Interviewer: What surface of the target, a HEPN domain-containing protein, does this nanobody cover?

Designer: A mostly helical face, where a hydrophobic patch lies among charged and polar side chains. All structures and binding outcomes here are computed predictions, not measurements.

Interviewer: The target sequence is: MDNSLLDYCNEMASITSSYPDLQNRNIVGRAYYHAFHHAKFHLDSRLDWIQTTTKGGVHMQLYSKLKGYDKEVSSITKLNAEKLYSKLNALKKLRTRADYKLESVITKEIANFSIEESKRISELFIEI

The starting nanobody, our first template, is: EVQLVESGGGLVQAGGSLRLSCVASGIISDDDFLAWYRQPPGNERDWVATILDENTRSADSVKGRFTVSRDNAKNTLYLQMNSLEPEDTATYYCWDSDRRIWGQGTLVTVSS

Numbering is sequential along each chain, not by an antibody scheme. Each variant is compared with the template, the best design so far.

In p.Asp30Gln/p.Leu52Val/p.Asp53Phe, the original CDR1 Asp30 grazes target Lys93. In CDR2, Leu52 rests on target Ala90, Leu94 and Phe113, and Asp53 forms a salt bridge with Lys93. Does the target get a stronger partner?

Designer: No, a weaker one is predicted, with no reliable pose. Shortening a hydrophobic side chain while removing a charge pair may cost too much.

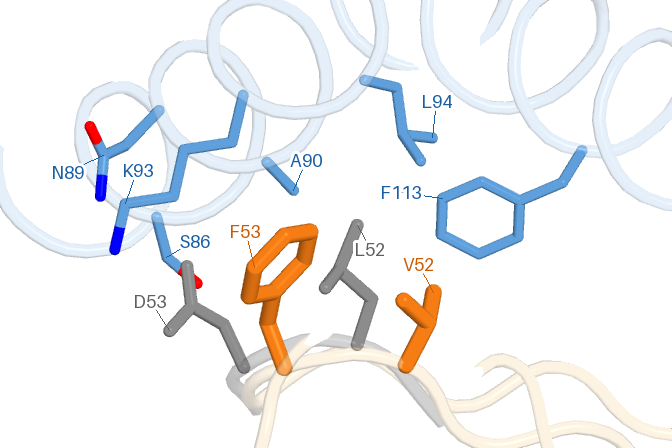
Binder p.Leu52Val/p.Asp53Phe near target Lys93, Leu94 and Phe113, with old side chains gray, new ones orange and target residues blue. Dashes in these pictures mark polar contacts in a single prediction; the description keeps to bonds found in a majority of the models.

Interviewer: CDR1 Phe33 lies against target Leu94, Ile110 and Phe113. Would p.Phe33Glu/p.Asp53Asn, which also removes the bridge from binder Asp53, compromise the hold?

Designer: Yes, a looser hold is predicted, and the binder's placement is uncertain. A carboxylate probably suits that hydrophobic patch poorly.

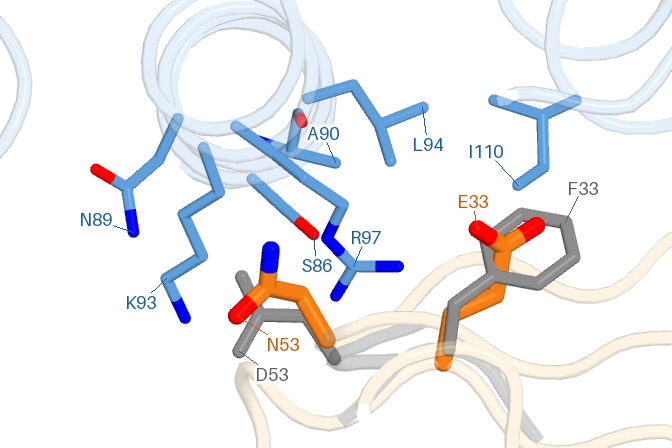
Binder p.Phe33Glu/p.Asp53Asn, overlaid on the earlier pose, near target Lys93, Leu94 and Ile110.

Interviewer: CDR1 Asp31 pairs with target Lys93 and makes a backbone hydrogen bond to Arg97, while CDR2 Thr56 brushes target Phe113. Is p.Asp31Tyr/p.Thr56Trp harmful or helpful?

Designer: Neither, apparently: predicted binding is similar, so the template stays. Tyr31 has no consistent contact, and Trp56 still only brushes the target. Asp31's contacts seem dispensable here.

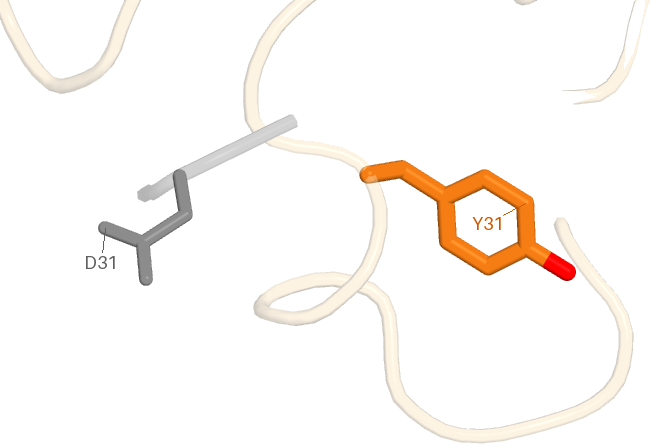
Binder p.Asp31Tyr, with the old binder overlaid on the new pose and no target residue close enough to draw.

Interviewer: CDR2 Asn55 hydrogen-bonds to the side chain and backbone of target Ser86 and touches Lys87. CDR3 Arg100 bonds to the backbone of target Glu103 and leans on Val105. Is binding impaired by p.Asn55Trp/p.Arg100Val?

Designer: Yes, in the prediction, and no clear pose emerges. Neither replacement is likely to reproduce those hydrogen bonds.

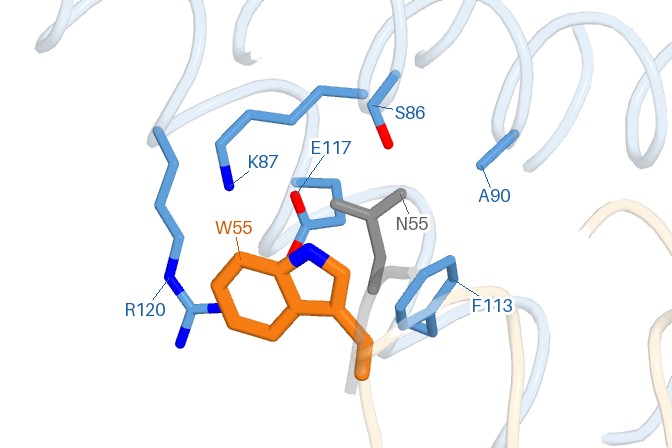
Binder p.Asn55Trp near target Ser86, Lys87 and Phe113.

Interviewer: In CDR3, Ser97 hydrogen-bonds to target Arg97, and Asp98 skims target Arg97 and Ser104. Does p.Ser97Gly/p.Asp98Gln make a stronger partner?

Designer: No, a weaker one as modelled, without a dependable pose. Removing both a hydroxyl and a negative charge may leave the arginine poorly matched.

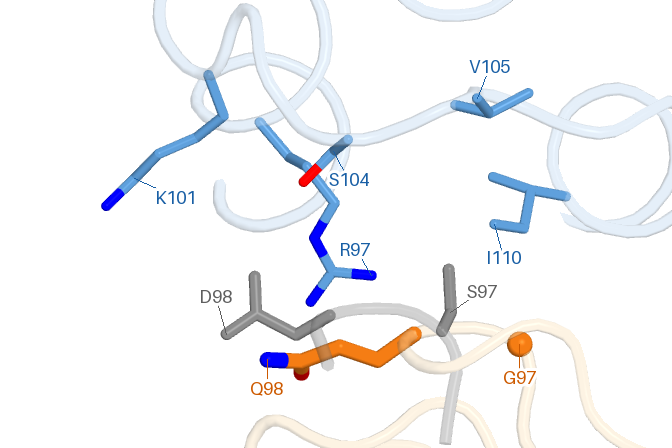
Binder p.Ser97Gly/p.Asp98Gln near target Arg97 and Ser104.

Interviewer: Binder Leu52 sits on the hydrophobic patch, and CDR2 Arg57 lies along target Phe113 and Glu116. Would p.Leu52Val/p.Arg57Thr compromise the hold?

Designer: Yes, that is the prediction, and the new contacts are unresolved. These shorter, beta-branched side chains may fall short of target Phe113.

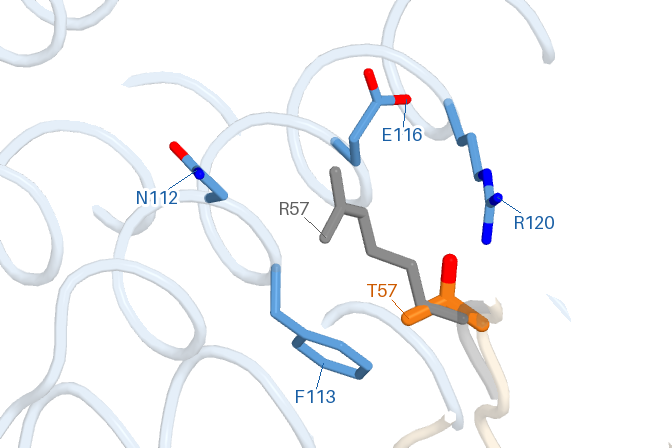
Binder p.Arg57Thr, overlaid on the earlier pose, near target Phe113 and Glu116.

Interviewer: At those same two positions, both touching target Phe113, is p.Leu52Met/p.Arg57Asn harmful or helpful?

Designer: Helpful, apparently: predicted binding improves, and this becomes the template. Met52 contacts target Lys93, Leu94 and Phe113, while Asn57 meets target Glu116. Binder Thr56 gains a backbone hydrogen bond to target Arg120, though Asp53 loses its salt bridge. Flexible methionine may fit the patch better, and removing arginine may ease the approach to Arg120.

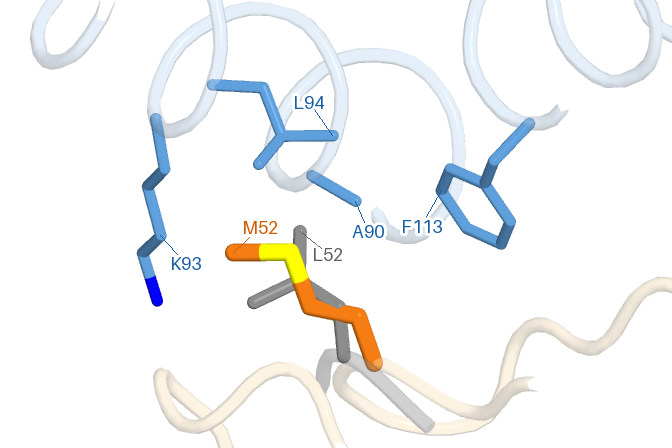
Binder p.Leu52Met near target Ala90, Lys93, Leu94 and Phe113.

Interviewer: With binder Met52 on the patch and Asn57 against target Glu116, is binding impaired by p.Met52Gln/p.Asn57Ser?

Designer: Yes, severely in the prediction, with no trustworthy pose. Glutamine is about as long as methionine but polar, suggesting that hydrophobicity matters here, although the serine could contribute.

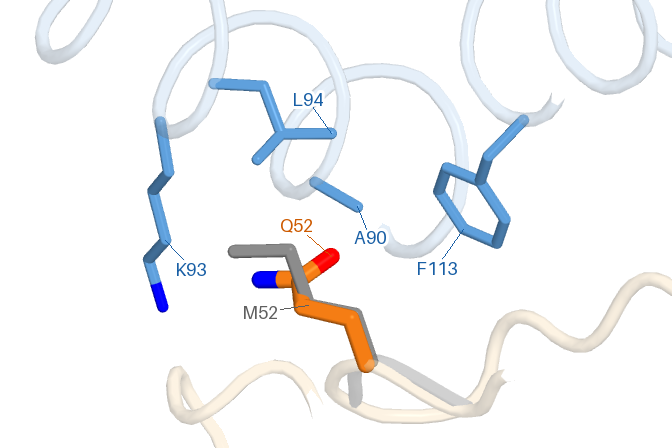
Binder p.Met52Gln, overlaid on the earlier pose, near target Leu94 and Phe113.

Interviewer: Binder Asn55 bonds to target Ser86 and now touches Lys87, Phe113 and Glu117. Binder Arg100 still meets target Glu103 and Val105. Does p.Asn55Tyr/p.Arg100Lys give a stronger partner?

Designer: No, a far weaker one is predicted, and its position is unclear. Tyrosine may crowd the asparagine's niche, while lysine keeps arginine's charge but not its hydrogen-bonding geometry.

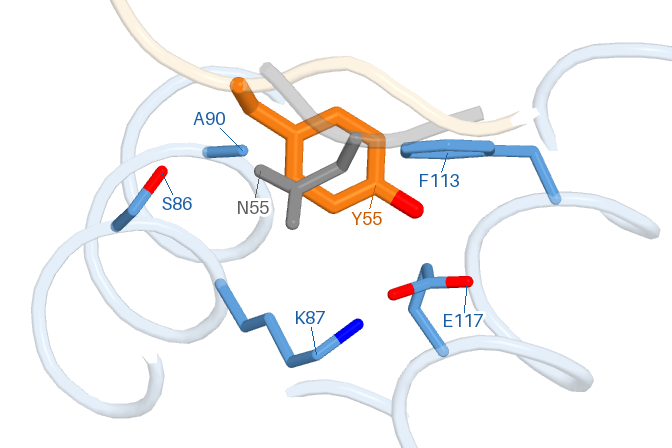
Binder p.Asn55Tyr near target Ser86, Lys87 and Glu117.

Interviewer: Would p.Asn55His/p.Asn57Ala/p.Ser58Tyr compromise the hold? The two asparagines meet target Ser86 and Glu116, respectively, while CDR2 Ser58 has no regular contact.

Designer: Yes, a much looser hold is expected. With no settled pose, I can only suggest that losing both amides spoils CDR2's polar fit.

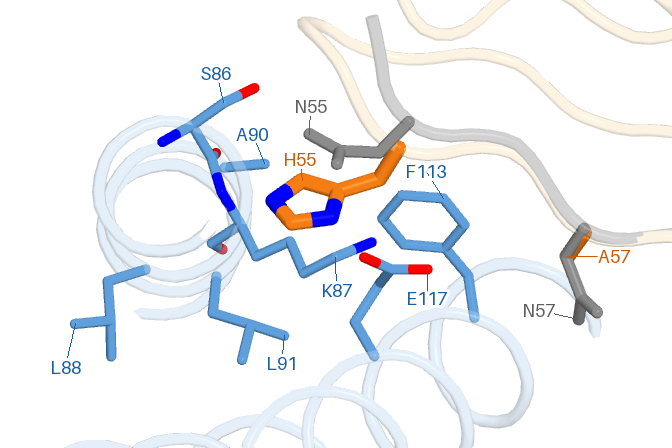
Binder p.Asn55His/p.Asn57Ala, overlaid on the earlier pose, near target Ser86, Phe113 and Glu117.

Interviewer: In this template, binder Ser97 grazes target Arg97 and Ile110, and binder Asp98 forms a salt bridge with that arginine. Is p.Ser97Asn/p.Asp98Leu harmful or helpful?

Designer: Neither, by prediction, so the template stands. Asn97 hydrogen-bonds to target Arg97 and Leu98 rests against it, perhaps offsetting the lost bridge.

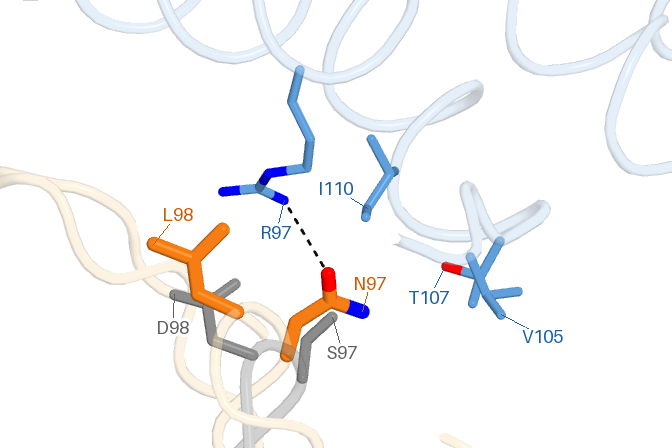
Binder p.Ser97Asn/p.Asp98Leu near target Arg97 and Ile110.

Interviewer: Binder Thr56 has its backbone bond to target Arg120, and Asn57 touches target Glu116. Is binding impaired by p.Thr56Gly/p.Asn57Glu?

Designer: Yes, as modelled. Gly56 loses that bond and just skims target Phe113. Glu57 bridges to target Arg120 but also sits against Glu116 and Glu117. Repulsion and a more flexible backbone may outweigh the gains, which include a restored bridge from binder Asp53 to target Lys93.

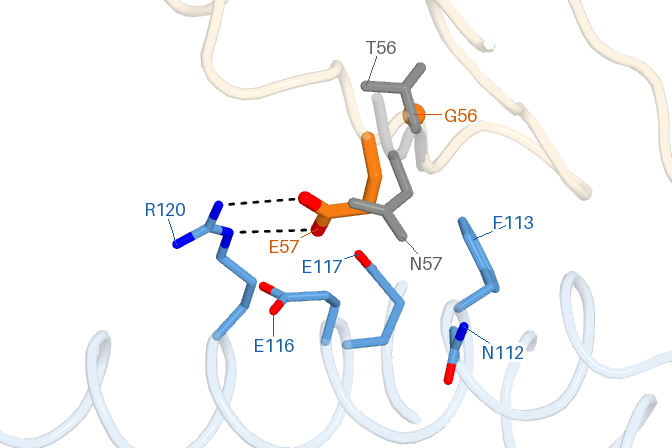
Binder p.Thr56Gly/p.Asn57Glu near target Glu116, Glu117 and Arg120.

Interviewer: Returning to the binder asparagines by target Ser86 and Glu116, does p.Asn55His/p.Asn57Leu make a stronger partner?

Designer: No, a weaker one is computed, with no convincing placement. Histidine may miss the bonds to Ser86, and leucine offers the nearby glutamates no polar partner.

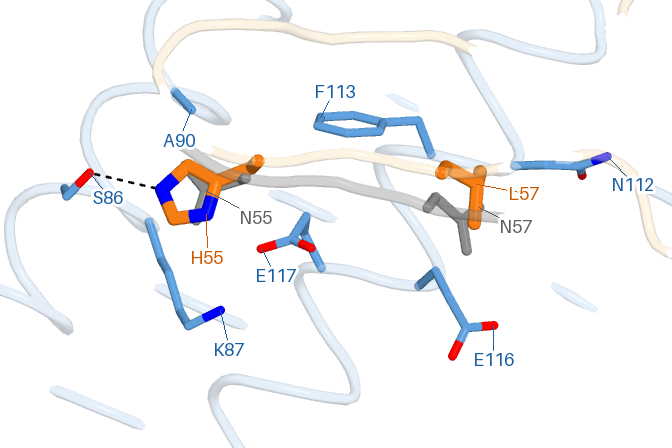
Binder p.Asn55His/p.Asn57Leu near target Ser86, Glu116 and Glu117.

Interviewer: CDR2 Thr50 lightly touches target Phe113, Asp53 hydrogen-bonds to target Ser86, and Ser97 grazes target Arg97 and Ile110. Would p.Thr50Pro/p.Asp53Tyr/p.Ser97Thr compromise the hold?

Designer: Yes, it is predicted to loosen. Pro50 presses on target Phe113, Tyr53 bonds to target Asn89 and covers Ala90 and Lys93, and Thr97 only brushes target Ile110. Framework Tyr37 loses its hydrogen bond to target Glu109, which may matter, but the contacts don't fully explain the result.

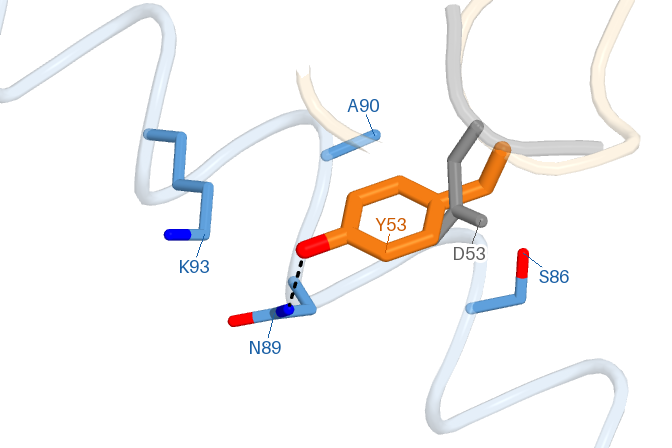
Binder p.Asp53Tyr near target Ser86, Asn89, Ala90 and Lys93.

Interviewer: Binder Phe33 covers the hydrophobic patch, while Asp53 and Asn57 meet target Ser86 and Glu116. Is p.Phe33Tyr/p.Asp53Ile/p.Asn57Phe harmful or helpful?

Designer: Harmful, the prediction suggests, and the pose shifts. Tyr33 moves to target Arg97 and Ser104, bonding to the Val105 backbone. Ile53 meets target Lys93, and Phe57 takes over target Ile110 and Phe113. Binder Met52 loses target Phe113, and binder Tyr37 and Asn55 lose hydrogen bonds. The new aromatics may favor a rival arrangement at the expense of established contacts.

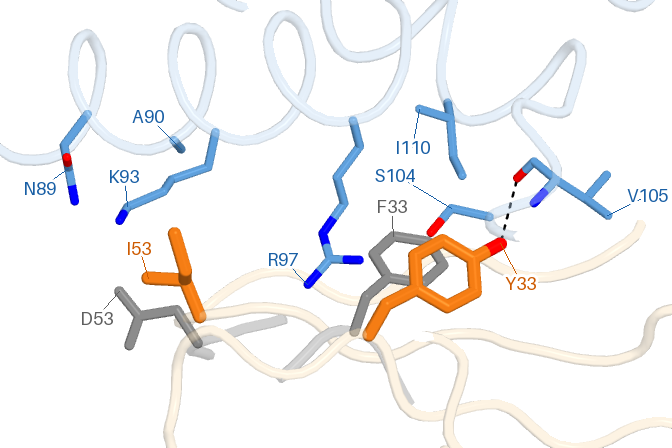
Binder p.Phe33Tyr/p.Asp53Ile, with the old binder overlaid on the new pose, near target Lys93, Arg97 and Val105.

Interviewer: CDR1 Ser29 has no persistent contact, and CDR2 Glu54 touches and hydrogen-bonds to target Ser86. Is binding impaired by p.Ser29Asp/p.Glu54Ile?

Designer: Not at all; predicted binding is greatly enhanced, and this becomes the template. Ile54 rests on target Ser86, while Asp29 makes no consistent contact. Target Lys93 gains a backbone hydrogen bond from binder Asp31 and a salt bridge from Asp32, and binder Thr50 settles on target Phe113. The benefit may be indirect, through better seated loops, and neither substitution can be credited alone.

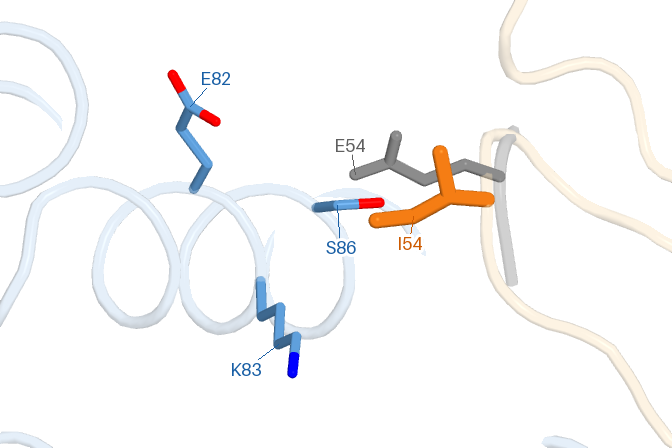
Binder p.Glu54Ile near target Glu82, Lys83 and Ser86.

Interviewer: Binder Phe33 contacts target Leu94, Ile110 and Phe113, and Ile54 sits on target Ser86. Does p.Phe33Trp/p.Ile54Glu give a stronger partner?

Designer: No, a far weaker one is predicted, lacking a credible pose. Tryptophan may be too bulky, and restoring glutamate may undo part of the previous gain.

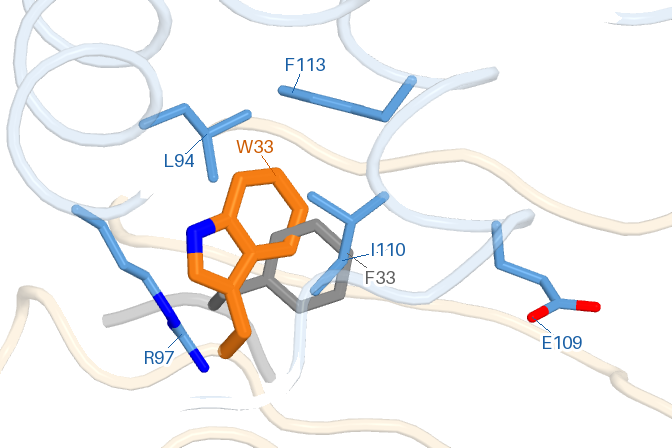
Binder p.Phe33Trp near target Leu94, Ile110 and Phe113.

Interviewer: Binder Asp53 and Ser97 now hydrogen-bond to target Ser86 and Arg97, respectively, while Asn57 only skims target Asn112, Phe113 and Glu116. Would p.Asp53Ala/p.Asn57Gln/p.Ser97Asp compromise the hold?

Designer: Unlikely; the modelled hold tightens, making this the template. Gln57 lies against target Phe113 and Glu116, bonding to the Phe113 backbone and to Glu117. Asp97 forms a salt bridge with target Arg97. Ala53 hardly reaches target Ser86, and binder Phe33 loses target Leu94, but the longer amide and new charge pair plausibly outweigh those losses.

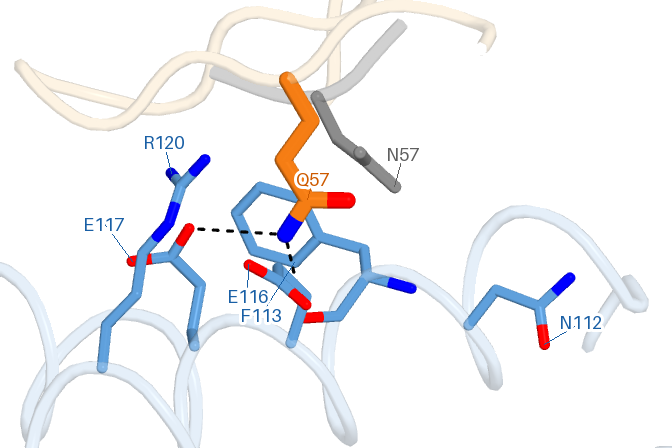
Binder p.Asn57Gln near target Phe113, Glu116 and Glu117.

Interviewer: Binder Phe33 still covers target Ile110 and Phe113, and Asn55 bonds to target Ser86 and Lys87. Is binding impaired by p.Phe33Met/p.Asn55Trp?

Designer: Yes, predicted binding falls sharply, and the pose is undetermined. Methionine lacks the ring's broad face, and tryptophan probably cannot fit the asparagine's hydrogen-bond network.

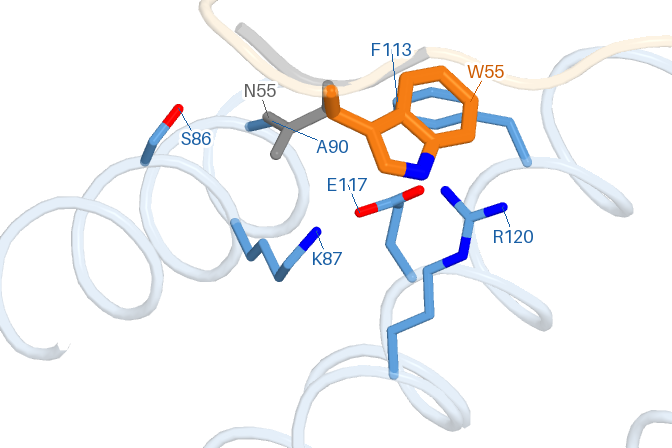
Binder p.Asn55Trp, overlaid on the earlier pose, near target Ser86, Lys87 and Glu117.

Interviewer: Which design is best overall?

Designer: The one carrying p.Ser29Asp/p.Leu52Met/p.Asp53Ala/p.Glu54Ile/p.Arg57Gln/p.Ser97Asp. It is predicted to bind far better than the starting nanobody, with a confidently modelled interface.

Its sequence is: EVQLVESGGGLVQAGGSLRLSCVASGIIDDDDFLAWYRQPPGNERDWVATIMAINTQSADSVKGRFTVSRDNAKNTLYLQMNSLEPEDTATYYCWDDDRRIWGQGTLVTVSS

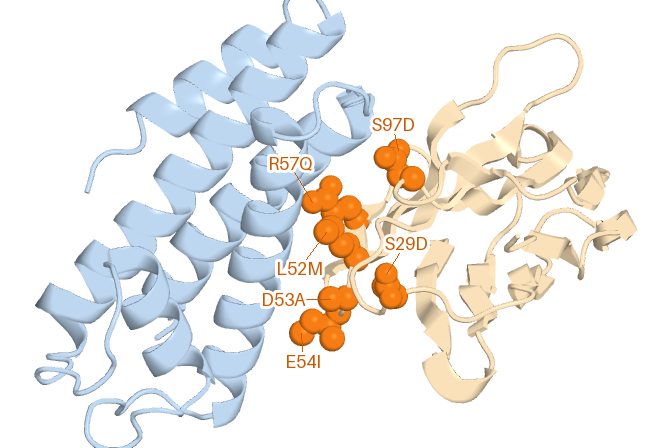
The whole final complex, with the target pale blue, the binder pale orange and side chains that differ from the start as orange spheres.

Interviewer: What does this target want from a binder?

Designer: The predictions favor a hydrophobic center, with binder Phe33, Thr50 and Met52 around target Phe113, ringed by matched polar contacts. In CDR2, that means a small amide at 55 for target Ser86 and Lys87, a longer one at 57 for target Glu117, Thr56's backbone bond to target Arg120, and isoleucine at 54. Binder aspartates at 31, 32 and 98 pair with target Lys93, and another at 97 with target Arg97. Framework Tyr37 and Trp47 meet target Glu109.

Substitutions always come in groups here, so individual preferences are inferences. Still, every variant replacing binder Phe33 or Asn55 fares worse. The predictions also argue against valine or glutamine at 52, an acid at 57 beside the target's glutamates, and aromatic additions that gain contacts while displacing the existing ones.